The starting design is an 84-residue minibinder against a DUF2004 domain-containing protein from Actinomycetes. No experimental measurements are involved, so every structure and binding effect here is a computational prediction.

Target sequence: MTMEHDFFGILGSDDAGEVYWSETAELGDQDIEIDLSSPDEDSVTSEALDIAAAMINNIEDLDSAARESLVAELTTKATPTSTYIDQHVEEMDPEALADAIIWDSGDQQIDFLRSLRLQRVGFHPHHTGGDEHFALLEYSISPDDTDSLLIVAIDINGDTVQISIEN

Starting binder: SKEEKLEEKEKGMTPRQRRRYRERLKGMQPHLELYLKALADTEISEVNFKHMLRLAKELGEAGLLTDEMRERAERITRKYERQQ

Predicted complex (target, then binder):
Amino acid sequence: MTMEHDFFGILGSDDAGEVYWSETAELGDQDIEIDLSSPDEDSVTSEALDIAAAMINNIEDLDSAARESLVAELTTKATPTSTYIDQHVEEMDPEALADAIIWDSGDQQIDFLRSLRLQRVGFHPHHTGGDEHFALLEYSISPDDTDSLLIVAIDINGDTVQISIEN
Amino acid sequence: SKEEKLEEKEKGMTPRQRRRYRERLKGMQPHLELYLKALADTEISEVNFKHMLRLAKELGEAGLLTDEMRERAERITRKYERQQ
């Protein structure tokens, strides 16, 4: 049986029961990757797909909400957000760092976070519980200069439930 | 050649970008096959037609679209145009 959705079209892969979809989208002046996946189509409802489609259609708002969560984390020390900033300020080539940051506020942490480049949004429509990772937003200060990512996990209700670093 | 097309598309990618691109391509071939089978025998929606074309375009740019897949996609395109 083929799963189909008004936004995603025909979903699937040649593996029995897996769901996969991907697309490149524009955010500002750069392309981002958006994908949706589940290991089990029986755990994916049309309602979850409707919510993912709505988030994709409003990807700028999703990005803005995730960035607000990163900024909010700055009020607490020793968080993934502050750790990601400190690591790159200390260890990244100073010329590369200077080129990556758009300096316009006078606050280094704020300008760093505003200069993050969203690389990918991954949707997991089988993760529908509160505190589950329904959407993962992956940020990099400079994808050409670091493999490290700052990741914001958002649940199906649109609430940030985890911020983490992937090296 | 197929290898030359893939190398040209990957030019300038970081190792992480290249891994992700290759993983995405790996899923696109079976996904296009799913469209080609489904749309041959059913009414073709605009959403499904656009997704099929996008998959075919990306696979073609990477050198991974076989002549057989191209011919099937062309038949579906003619069918869709007749439905319009």

The binder engages through its second and third helices. Its His31, Tyr35, Asn48 and His51 hydrogen-bond to the backbone of a target loop spanning Phe7 to Ile10, while its Arg16, Arg20, Arg24 and Arg54 pair with target glutamates. Each variant is compared with the reference, the best design so far.

## Positions 16, 17, 35 and 48

Q: What do R16K, Q17N, Y35Q and N48Y do together?

A: Predicted affinity is far lower, and no reliable pose emerges. In the reference, binder Arg16 pairs with target Glu166, Gln17 grazes target Pro143, and Tyr35 and Asn48 hydrogen-bond to the target's Ile10 backbone. Disturbing several anchors may be too much, but no single replacement can be blamed.

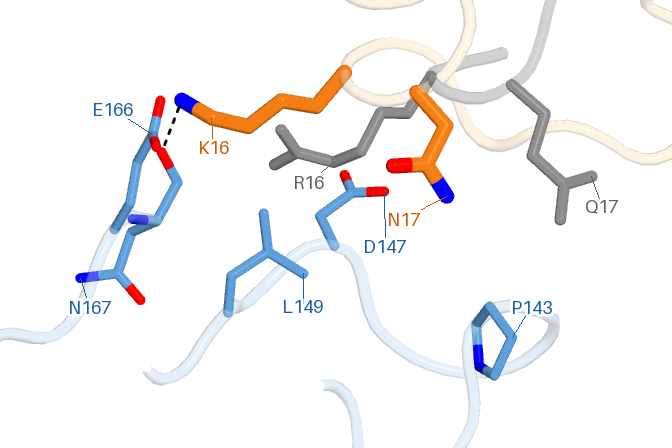
R16K and Q17N near target Pro143, Asp147, Leu149 and Glu166, with old side chains gray, new ones orange and target residues blue. Dashes in these pictures mark polar contacts in a single prediction; the description keeps to bonds found in a majority of the models.

## Position 30

Q: How does P30G fare in the second helix?

A: It is predicted to be tolerated, and the reference stays. Glycine, like proline, only brushes target Asp14. Binder Thr14 gains a hydrogen bond to target Asp147, without evident benefit.

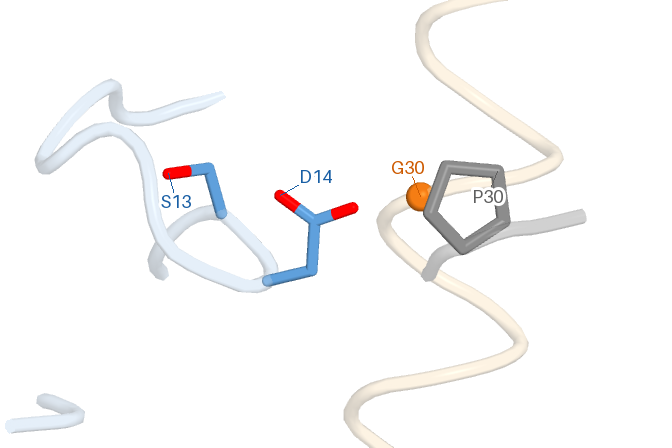
P30G beside target Ser13 and Asp14.

## Positions 34 and 54

Q: What follows from L34F with R54I?

A: The variant underperforms in silico and cannot be placed confidently. Binder Leu34 normally rests on target Ile10 and Gly12, while Arg54 forms a salt bridge with target Glu23. Phenylalanine may crowd the loop, and isoleucine cannot pair with an acid, so either could be responsible.

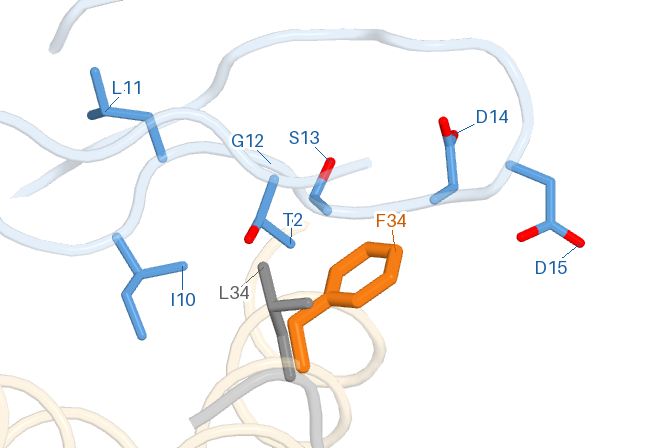
L34F near target Ile10, Leu11 and Gly12.

## Position 51

Q: What is the effect of H51N in the third helix?

A: Computed binding goes up, making this the reference. Histidine hydrogen-bonds to the target backbone at Phe7 and Phe8 and leans on Trp21; asparagine keeps only the Phe8 bond. Binder Arg54 gains a bond to the target's Ser22 backbone, suggesting that the smaller side chain lets the helix settle differently.

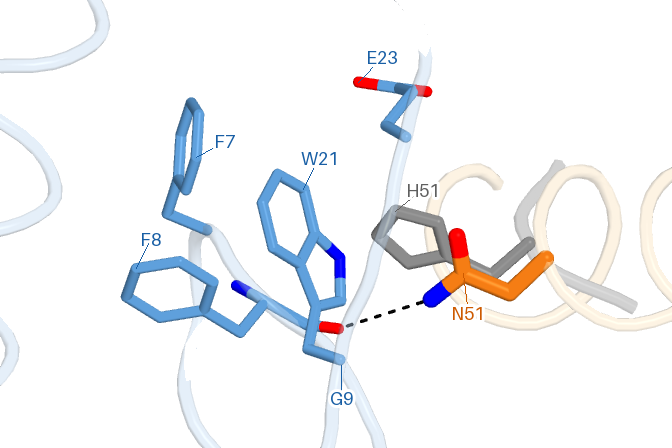
H51N beside target Phe7, Phe8 and Trp21.

## Positions 16 and 24

Q: How does R16I combine with R24H?

A: The pair is predicted to be damaging and is dropped. At binder position 16, isoleucine still touches target Asp147 but loses arginine's packing against Leu149. His24 hydrogen-bonds to target Tyr20, which arginine only skims, while binder Arg54 loses its salt bridge to target Glu23. Removing positive charge may suit this acidic surface poorly.

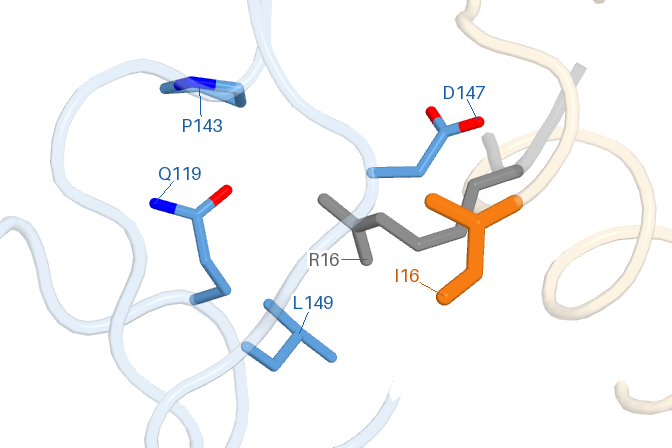
R16I near target Asp147 and Leu149.

## Position 17

Q: What happens with Q17R?

A: Predicted affinity is essentially unchanged, so the reference stands. Glutamine scarcely reaches target Asp144, whereas arginine forms a salt bridge with it and lies against Pro143. Binder Arg54 loses its pairing with target Glu23, perhaps cancelling the gain.

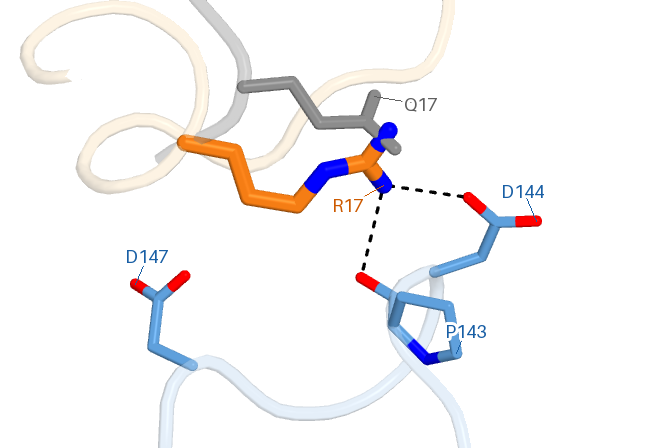
Q17R beside target Pro143 and Asp144.

## Positions 20 and 47

Q: What do R20E and V47Y bring?

A: Computed binding goes down sharply, leaving no dependable pose. Binder Arg20 pairs with target Glu138, though it also lies near the like-charged Arg120. Glutamate could repel Glu138, while tyrosine may not fit where binder Val47 skirts the target loop from Asp6 to Gly9.

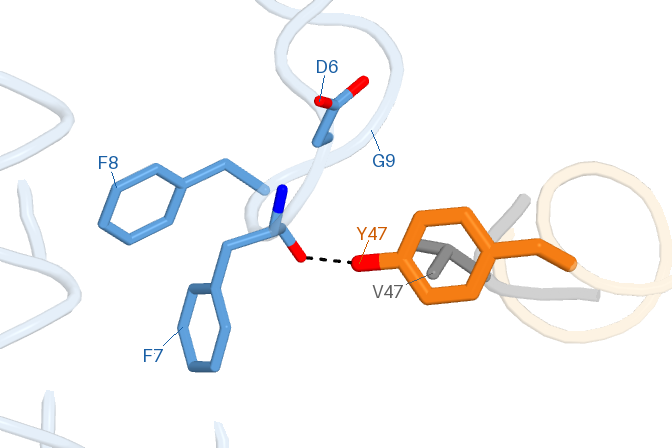
V47Y beside target Asp6, Phe7, Phe8 and Gly9.

## Position 35

Q: How does Y35N compare?

A: It outperforms the reference in silico and replaces it. Asparagine gives up tyrosine's hydrogen bond to the target's Ile10 backbone but still packs against that residue. Binder Leu39 now contacts Ile10 too, so removing the ring may permit a closer fit.

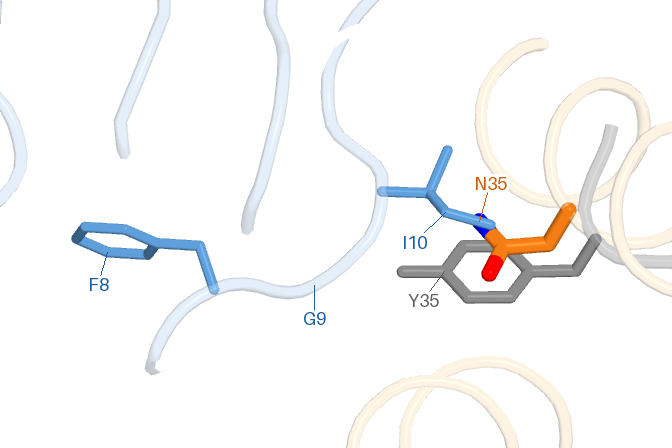
Y35N near target Phe8, Gly9 and Ile10.

## Positions 15, 20, 28 and 48

Q: What comes of P15F, R20E, M28F and N48H?

A: The set is predicted to be severely damaging, with no trustworthy pose. Phenylalanines replace binder residues that only graze the target, Pro15 at Asp147 and Met28 at Tyr20 and Ser22. Position 20 again turns acidic, and histidine may not reproduce Asn48's hydrogen bonds to target Glu4 and Ile10. The individual effects cannot be separated.

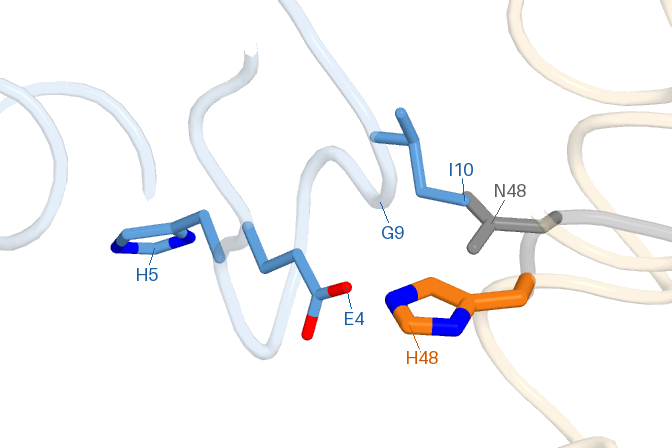
N48H near target Glu4, Gly9 and Ile10.

## Positions 2 and 30

Q: What happens when K2N accompanies P30G?

A: Predicted affinity is higher, and both are carried forward. Binder position 2, in the first helix, makes no lasting target contact either way. Gly30 lightly touches target Gly12 to Asp14, where proline now has no steady contact. Binder Thr14 and Arg16 gain contacts with target Asp147, and Arg24 bonds to the target's Glu23 backbone. Glycine may let the helix adjust, but it was neutral alone on an earlier reference, so the credit is uncertain.

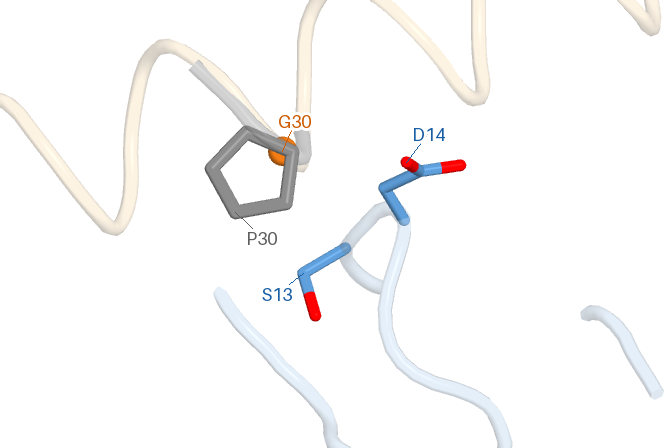
P30G near target Ser13 and Asp14.

## Position 45

Q: What does S45T do in the binder's loop?

A: Computed binding holds about level, and serine stays. Both side chains only brush target Glu4, so the extra methyl group probably has little to engage.

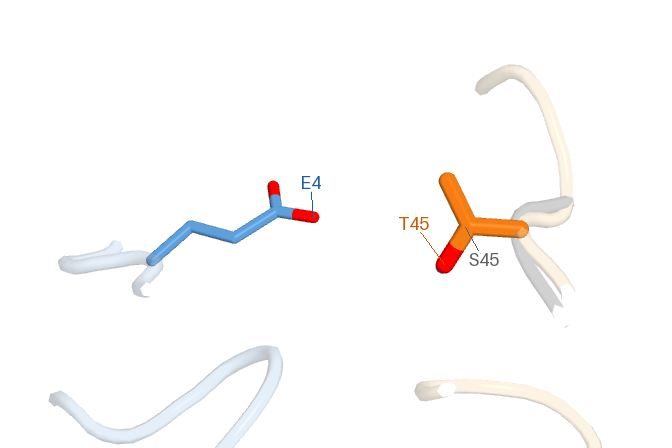
S45T beside target Glu4.

## Position 43

Q: And E43P, in the same loop?

A: It is predicted to be tolerated but is not adopted. Neither glutamate nor proline keeps contact with the target, consistent with a position outside the interface.

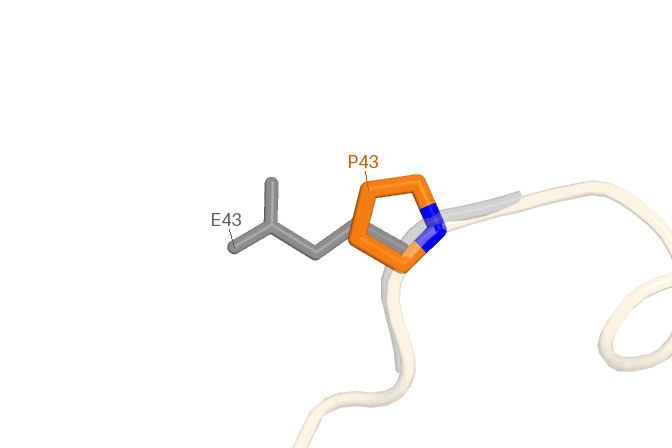
E43P, with no target residue close enough to be drawn.

## Positions 17, 20, 28 and 38

Q: How do Q17R, R20A, M28Q and A38V fare together?

A: The combination is predicted to be advantageous and becomes the reference. Binder Arg17, like glutamine, merely grazes target Pro143 and Asp147. Ala20 gives up the salt bridge to target Glu138 but also ends the like-charge encounter with Arg120. Gln28 hydrogen-bonds to target Ser22, which methionine hardly touches, and Val38 packs against target Ile10, which alanine barely reaches. Any of these may contribute, outweighing binder Lys37's lost salt bridge to target Asp14.

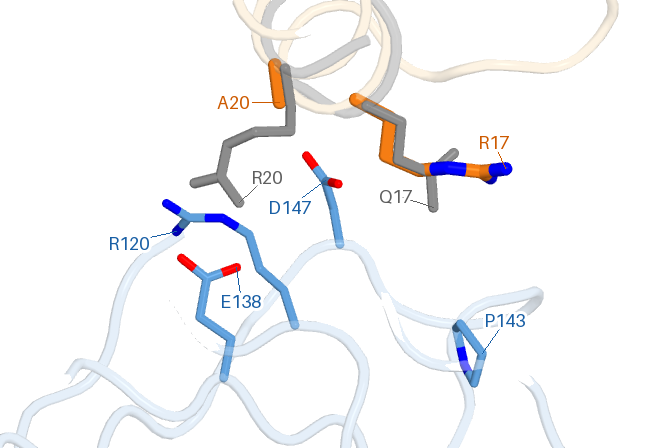
R20A and Q17R near target Arg120, Glu138, Pro143 and Asp147.

## Position 54

Q: What is the effect of R54P?

A: Predicted affinity is lower, so arginine stays. Binder Arg54 bonds to the target's Ser22 backbone and packs against Glu23; proline does neither and may distort the helix. Despite some gains elsewhere, binder His31 and Leu34 lose contacts with target Tyr20 and Leu11, respectively.

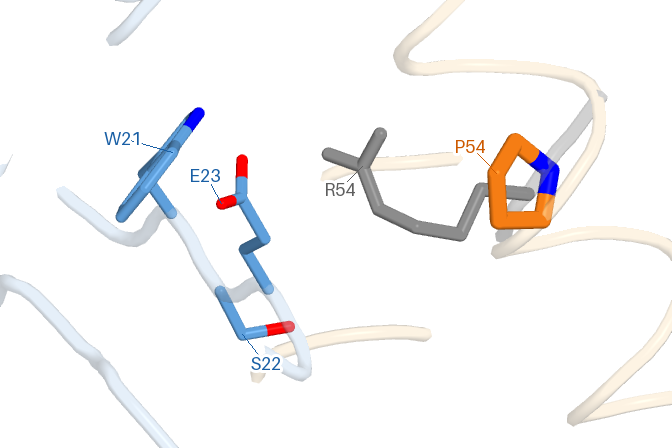
R54P beside target Trp21, Ser22 and Glu23.

## Position 39

Q: What does L39F change?

A: It performs about equally in silico, and leucine is kept. Both side chains pack against target Ile10, suggesting that either hydrophobic shape serves. Binder Lys37 regains its salt bridge to target Asp14 without a clear advantage.

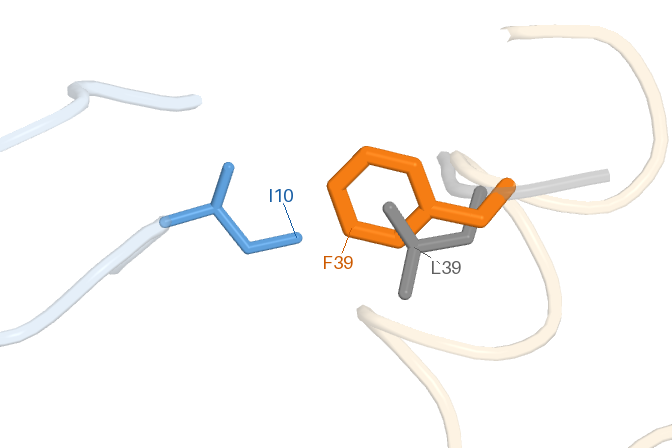
L39F beside target Ile10.

## The resulting design

The best design carries K2N, Q17R, R20A, M28Q, P30G, Y35N, A38V and H51N. It far outperforms the start in silico and has a confidently modelled interface.

Final binder: SNEEKLEEKEKGMTPRRRRAYRERLKGQQGHLELNLKVLADTEISEVNFKNMLRLAKELGEAGLLTDEMRERAERITRKYERQQ

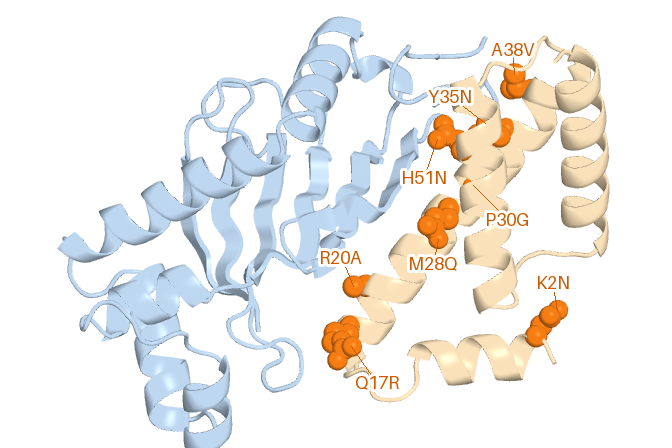
The final complex, with the target pale blue, the binder pale orange and side chains that differ from the start as orange spheres.

## What this target wants

The predictions favor surrounding target Ile10 with hydrophobic side chains, here binder Leu34, Val38 and Leu39, while His31, Asn48 and Asn51 hydrogen-bond to that loop's backbone. Compact asparagine is preferred to the original rings at binder positions 35 and 51.

Along the target strand from Tyr20 to Glu23, the models favor hydrogen-bonding partners: binder Arg24, Gln28, His31 and Arg54. Positive charges meet the target's acids, with Arg16 at Asp147, Arg24 at Glu33 and Asp35, and Lys37 at Asp15. An added salt bridge alone does not ensure higher predicted affinity, and binder position 20, facing mixed charges, can be alanine.

The predictions argue against proline at binder position 54. Less certainly, because these replacements appear only in combinations, they disfavor glutamate at 20, rings at 34, 47 or 48, and losing the arginines at 16 and 24.